# Reshaping a nanobody against Paracoccus acylphosphatase

The starting design is a 117-residue nanobody that sits against helices and a neighbouring strand of acylphosphatase from Paracoccus.

Target sequence: MTASANVAHERFFIQGRVDSDKFPPWIERHARKLGVACHIDRQDRATLEAVLTGPVELLDAMEMACLLGPFQVWVDQIERRPLNSLPEQ

Starting nanobody: QVQLQESGGGLVQAGGSLRLSCAASGSTLSTYRVGWYRQAPGKQRELVAVILGDLTDYADSVKGRFTISRDNAKNTVYLQMDSLRPEDTAVYYCNARPPRSRSPSYWGQGTQVTVSS

Numbering runs sequentially along each chain, with no antibody scheme. In the binder's CDR2, V50, L52 and L55 cover a hydrophobic patch formed by target M64, A65, L67 and L68. Nearby, binder D57 rests on target W26, and framework L47 meets target F71. From CDR3, R97 lies against target W74, while R100 and R102 form salt bridges with target E63 and D76, respectively.

All structures and outcomes here are computed, not measured. Each round makes substitutions in the template, meaning the best design so far.

## Round 1: A59R

Is the A59R version predicted to bind better than the template?

Result: No, it is a poorer predicted binder. A59 in CDR2 has no steady target contact, and with arginine there the nanobody cannot be placed reliably. The contacts do not explain why.

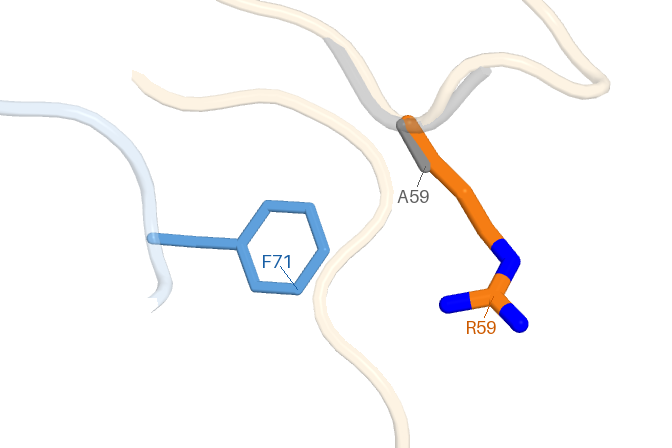
A59R overlaid on the template's pose near target F71, with the old side chain gray, the new one orange and target residues blue. The close-ups each come from a single predicted structure, whose polar contacts are dashed; the description keeps to bonds found in a majority of the models.

## Round 2: R100G

If we make R100G, do we lose predicted affinity?

Result: Yes, predicted affinity falls. Binder R100 pairs with target E63 and leans on L67. Glycine has no side chain for either job, which probably explains why no dependable pose emerges.

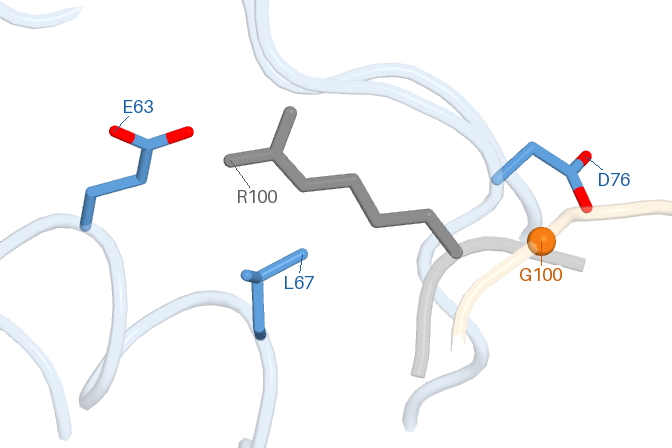
R100G on the template's pose, with target E63, L67 and D76.

## Round 3: Y32S, L52G and S105D

Which way, if any, does modelled binding move with Y32S, L52G and S105D?

Result: Downward, as modelled binding deteriorates. The pose is uncertain. Binder Y32 and S105 have no steady contacts to lose, whereas L52 nestles among target M64, L67 and L68. Removing that leucine is the likeliest cause, though it is not tested alone.

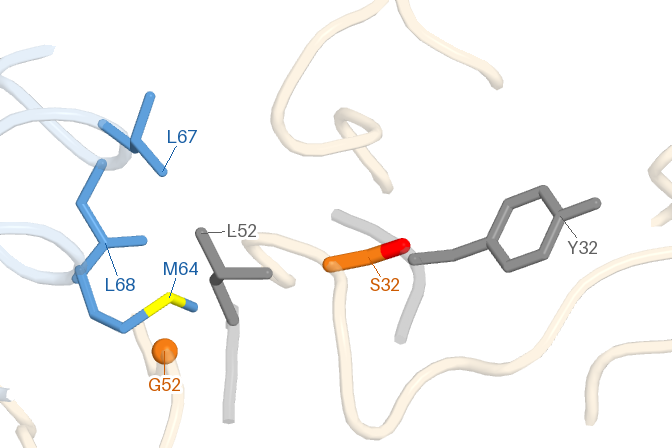
L52G and Y32S, with target M64, L67 and L68.

## Round 4: G53I, L55N and A59K

Do G53I, L55N and A59K strengthen predicted binding?

Result: No, predicted binding gets weaker. In the template, G53 grazes target M64, L55 covers M64 and A65, and A59 has no steady partner. The variant has no convincing placement. Polar asparagine may suit this greasy patch poorly, but any of the substitutions could contribute.

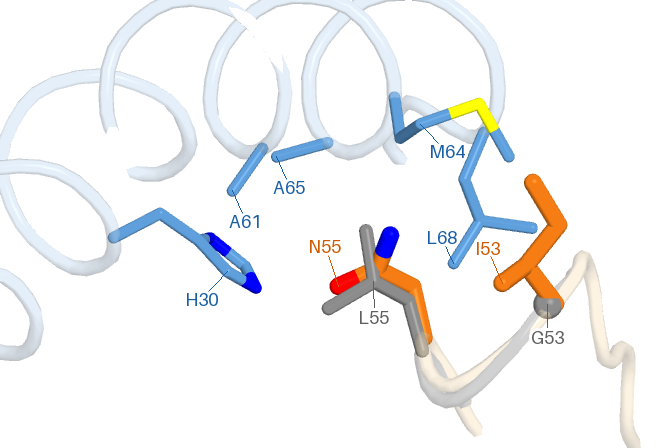
L55N and G53I on the template's pose, with target H30, A61, M64, A65 and L68.

## Round 5: G53I

Does G53I alone make a weaker predicted binder?

Result: No, predicted binding is about unchanged. Isoleucine turns a glancing touch on target M64 into real packing, without clear benefit. This suggests that the previous loss involves L55N or A59K. The starting design remains the template.

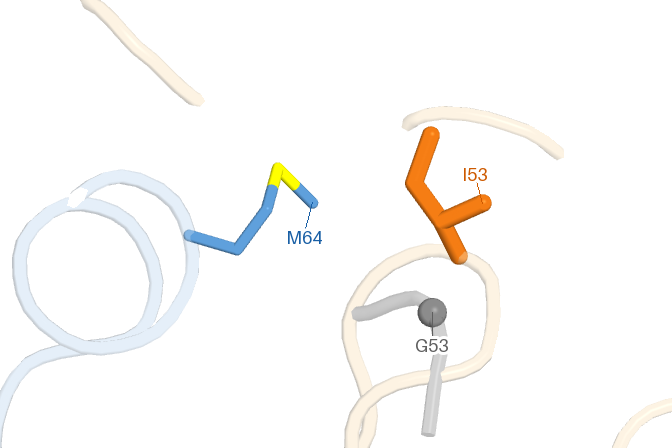
G53I beside target M64.

## Round 6: D57N and R100Y

Is the version with D57N and R100Y expected to outperform the template?

Result: No, it is expected to bind less well. Binder D57 rests on target W26, and R100 engages E63 and L67. Both substitutions remove a charge, and tyrosine cannot keep the salt bridge. With no trustworthy pose, the cause stays open.

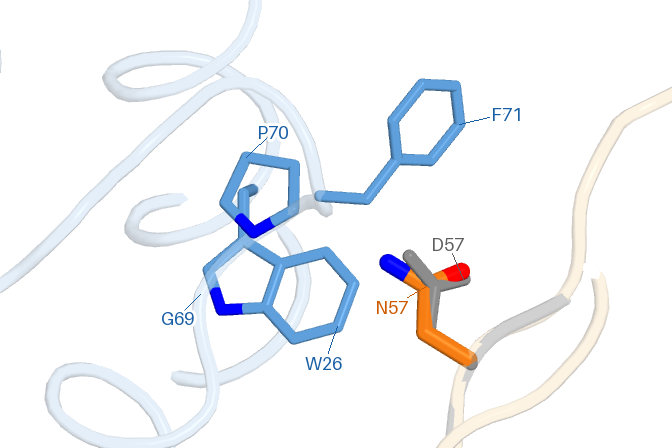
D57N on the template's pose, with target W26, G69, P70 and F71.

## Round 7: L52W, A59G and R100K

If we make L52W, A59G and R100K, do we give up computed affinity?

Result: Yes, computed affinity drops. The new contacts are uncertain. Tryptophan may be too bulky for the leucine's place among target M64, L67 and L68, and lysine may reach target E63 less well than arginine. A59G removes no steady contact.

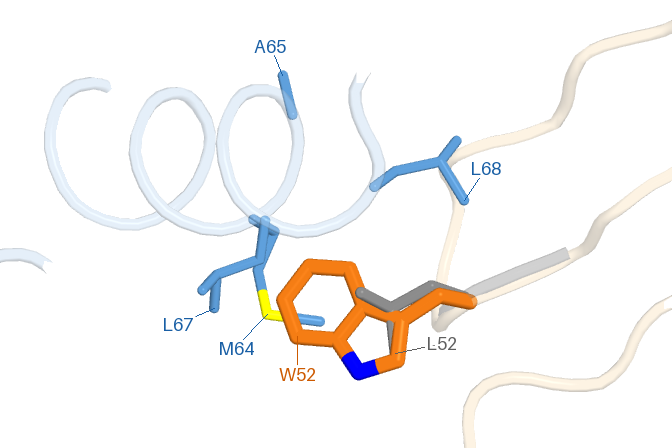
L52W on the template's pose, with target M64, A65, L67 and L68.

## Round 8: I51Q, L52W and R97Y

In which direction, if any, do I51Q, L52W and R97Y shift predicted binding?

Result: Downward, with predicted binding worsening. In the template, I51 brushes target L68, L52 sits in the hydrophobic patch and R97 lies on target W74. The variant finds no reliable pose. Crowding by tryptophan is again plausible but unproven.

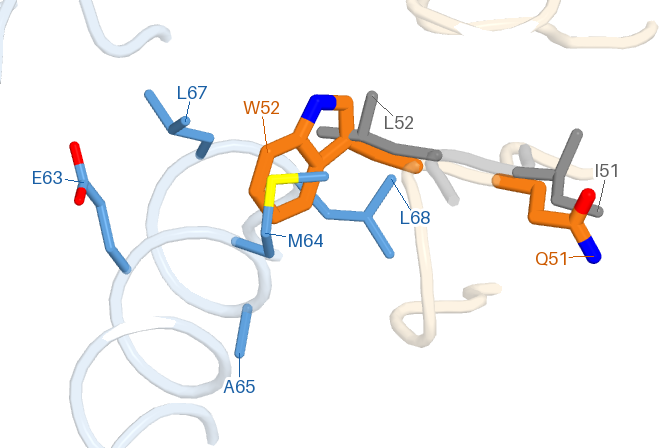
L52W and I51Q on the template's pose, with target E63, M64, A65, L67 and L68.

## Round 9: T31S, L55F and D57N

Do T31S, L55F and D57N strengthen modelled binding?

Result: Yes, modelled binding is far stronger, and this becomes the template. Binder F55 keeps the leucine's contacts with target M64 and A65 and also reaches H30. Binder N57 stays on target W26 and adds F71, while position 31 makes no steady contact before or after.

An aromatic ring probably covers more of the helical surface, and a neutral amide may suit aromatic neighbours better than a charged aspartate. The credit belongs to the set, since none is tested alone.

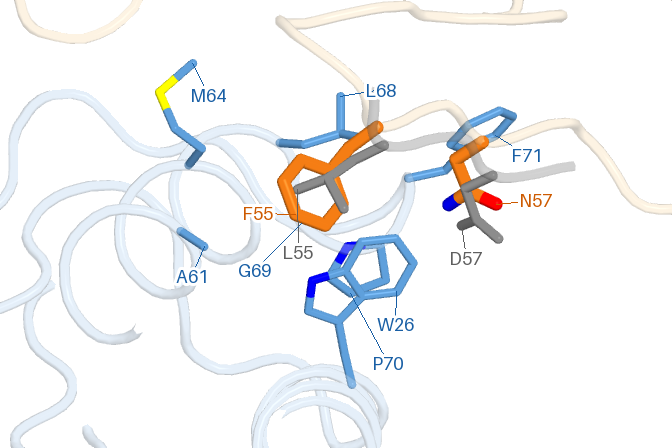
L55F and D57N, with target residues including W26, A61, M64 and F71.

## Round 10: R100Y

Does R100Y make this a weaker predicted binder?

Result: Yes, it is predicted to be far weaker. The arginine that pairs with target E63 and touches L67 is gone, and the pose becomes unreliable. In this version of CDR3, tyrosine apparently cannot stand in for it.

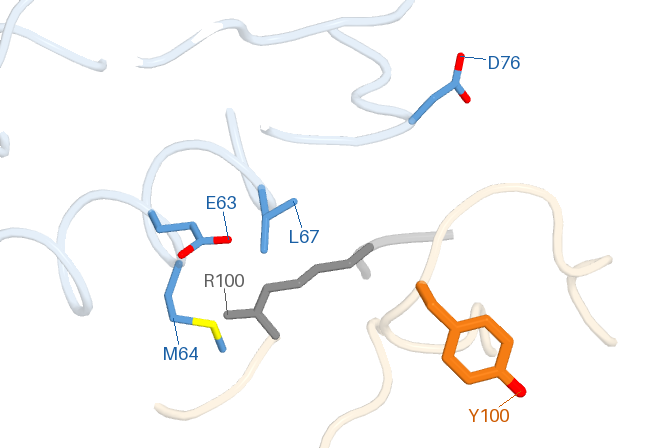
R100Y on the template's pose, with target E63, M64, L67 and D76.

## Round 11: P98L and R100Y

Is the version with P98L and R100Y a better predicted binder than the template?

Result: Yes, it is predicted to bind better, and both substitutions carry forward. Binder Y100 replaces the salt bridge to target E63 with a hydrogen bond, keeps L67, and adds Q77 and I78. Binder R102 stops packing against target D76 but retains its salt bridge.

Position 98 has no steady target contact as either residue, yet P98L is the only difference from round 10. Removing the rigid proline may let the loop seat the tyrosine.

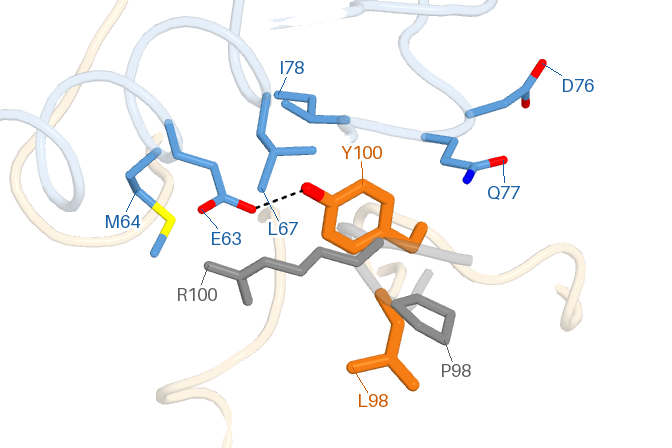
R100Y and P98L, with target E63, M64, L67, D76, Q77 and I78.

## Round 12: F55R

If we make F55R, does predicted affinity suffer?

Result: Yes, predicted affinity falls sharply. In this template, F55 spreads over target H30, A61, M64 and A65. Arginine brings a charge to that largely nonpolar surface, a likely reason the variant has no credible pose.

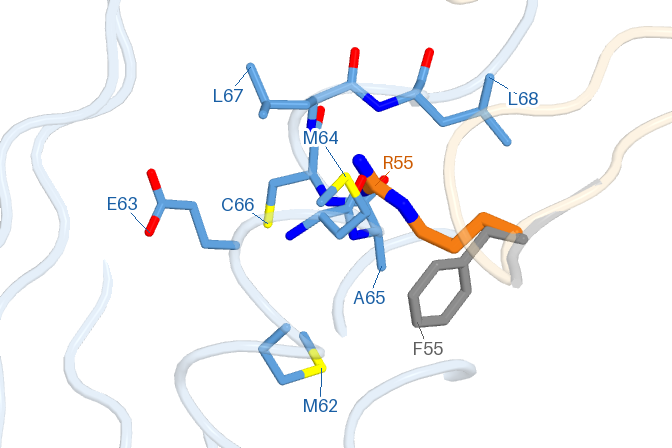
F55R on the template's pose, with target M62 through L68.

## Round 13: Y100L and R102N

Which way, if any, does computed binding go with Y100L and R102N?

Result: Downward, as computed binding declines. Binder L100 only grazes target D76, giving up the tyrosine's contacts with E63, L67, Q77 and I78. Binder N102 loses the salt bridge to target D76. Neighbouring S101 now lies against that aspartate, apparently without making up the difference.

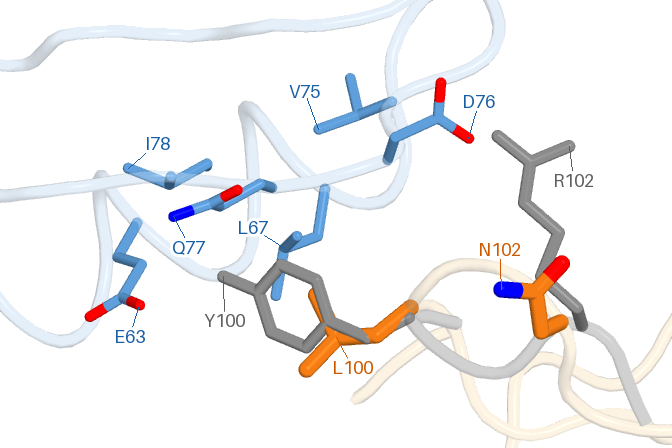
Y100L and R102N, with target E63, L67 and V75 through I78.

## Round 14: S103E

Does S103E strengthen predicted binding?

Result: Yes, predicted binding strengthens, and S103E joins the template. Neither serine nor glutamate at this CDR3 position contacts the target steadily, and binder R102 loses its salt bridge with target D76. The contacts do not explain the gain, but they suggest that bridge is dispensable.

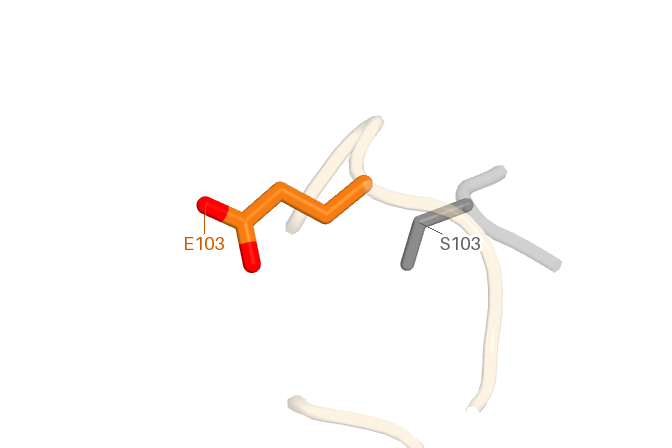
S103E, with no target residue close enough to draw.

## Round 15: L52F and Y100F

Do L52F and Y100F make a weaker modelled binder?

Result: Yes, modelled binding is far weaker. No dependable pose remains. Binder F52 may crowd target M64, L67 and L68 where leucine fits, while F100 lacks the hydroxyl for a hydrogen bond to target E63. Either or both could be responsible.

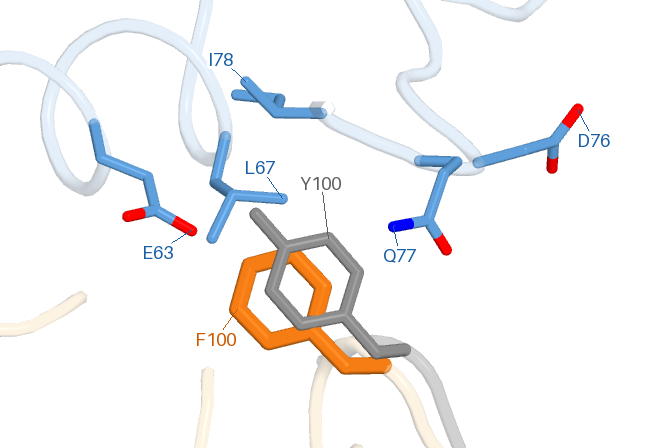
Y100F on the template's pose, with target E63, L67, D76, Q77 and I78.

## Round 16: A59L, R97F and Y100D

Is the version with A59L, R97F and Y100D expected to beat the template?

Result: No, it is expected to bind far more poorly. Binder L59 firms up a faint contact with target F71, and F97 keeps the contact with target W74. The pose shifts, and binder D100 touches target Q77 and hydrogen-bonds to the backbone of D76 and I78. However, it loses L67 and puts a negative charge near E63, so repulsion plausibly outweighs the new contacts.

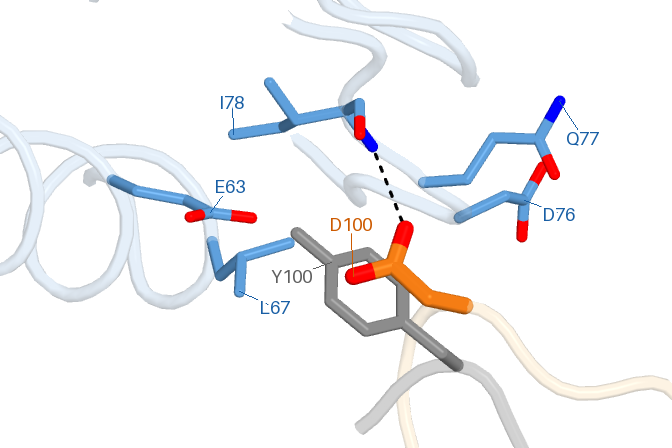
Y100D, with target E63, L67, D76, Q77 and I78.

## The best design

The round 14 design is best overall, with a confidently modelled interface and far better predicted binding than the start. It carries T31S, L55F, D57N, P98L, R100Y and S103E.

Final nanobody: QVQLQESGGGLVQAGGSLRLSCAASGSTLSSYRVGWYRQAPGKQRELVAVILGDFTNYADSVKGRFTISRDNAKNTVYLQMDSLRPEDTAVYYCNARLPYSREPSYWGQGTQVTVSS

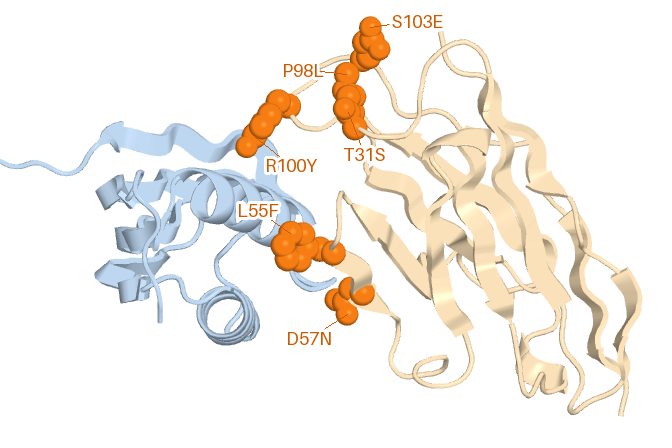
The whole final complex, with the target pale blue, the binder pale orange and side chains that differ from the start as orange spheres.

## What this target wants

The predictions favor hydrophobic cover for the target's helical patch. That means binder leucine at 52 against M64, L67 and L68, and phenylalanine at 55 across H30, A61, M64 and A65. Neutral binder N57 fits beside target W26 and F71, though its own contribution is not isolated. Binder L47, V50, R97 and P99 add packing on target F71, L68, W74 and L67.

At binder position 100, the predictions favor a side chain that both bonds to target E63 and covers L67. Arginine does this, and tyrosine does better, but only alongside P98L. Glutamate at binder 103 is also favored, for unclear reasons.

They argue against arginine at binder 55 or 59 and glycine at 100. Combined substitutions also cast doubt on glycine or aromatic rings at 52, asparagine at 55, and leucine, phenylalanine or aspartate at 100.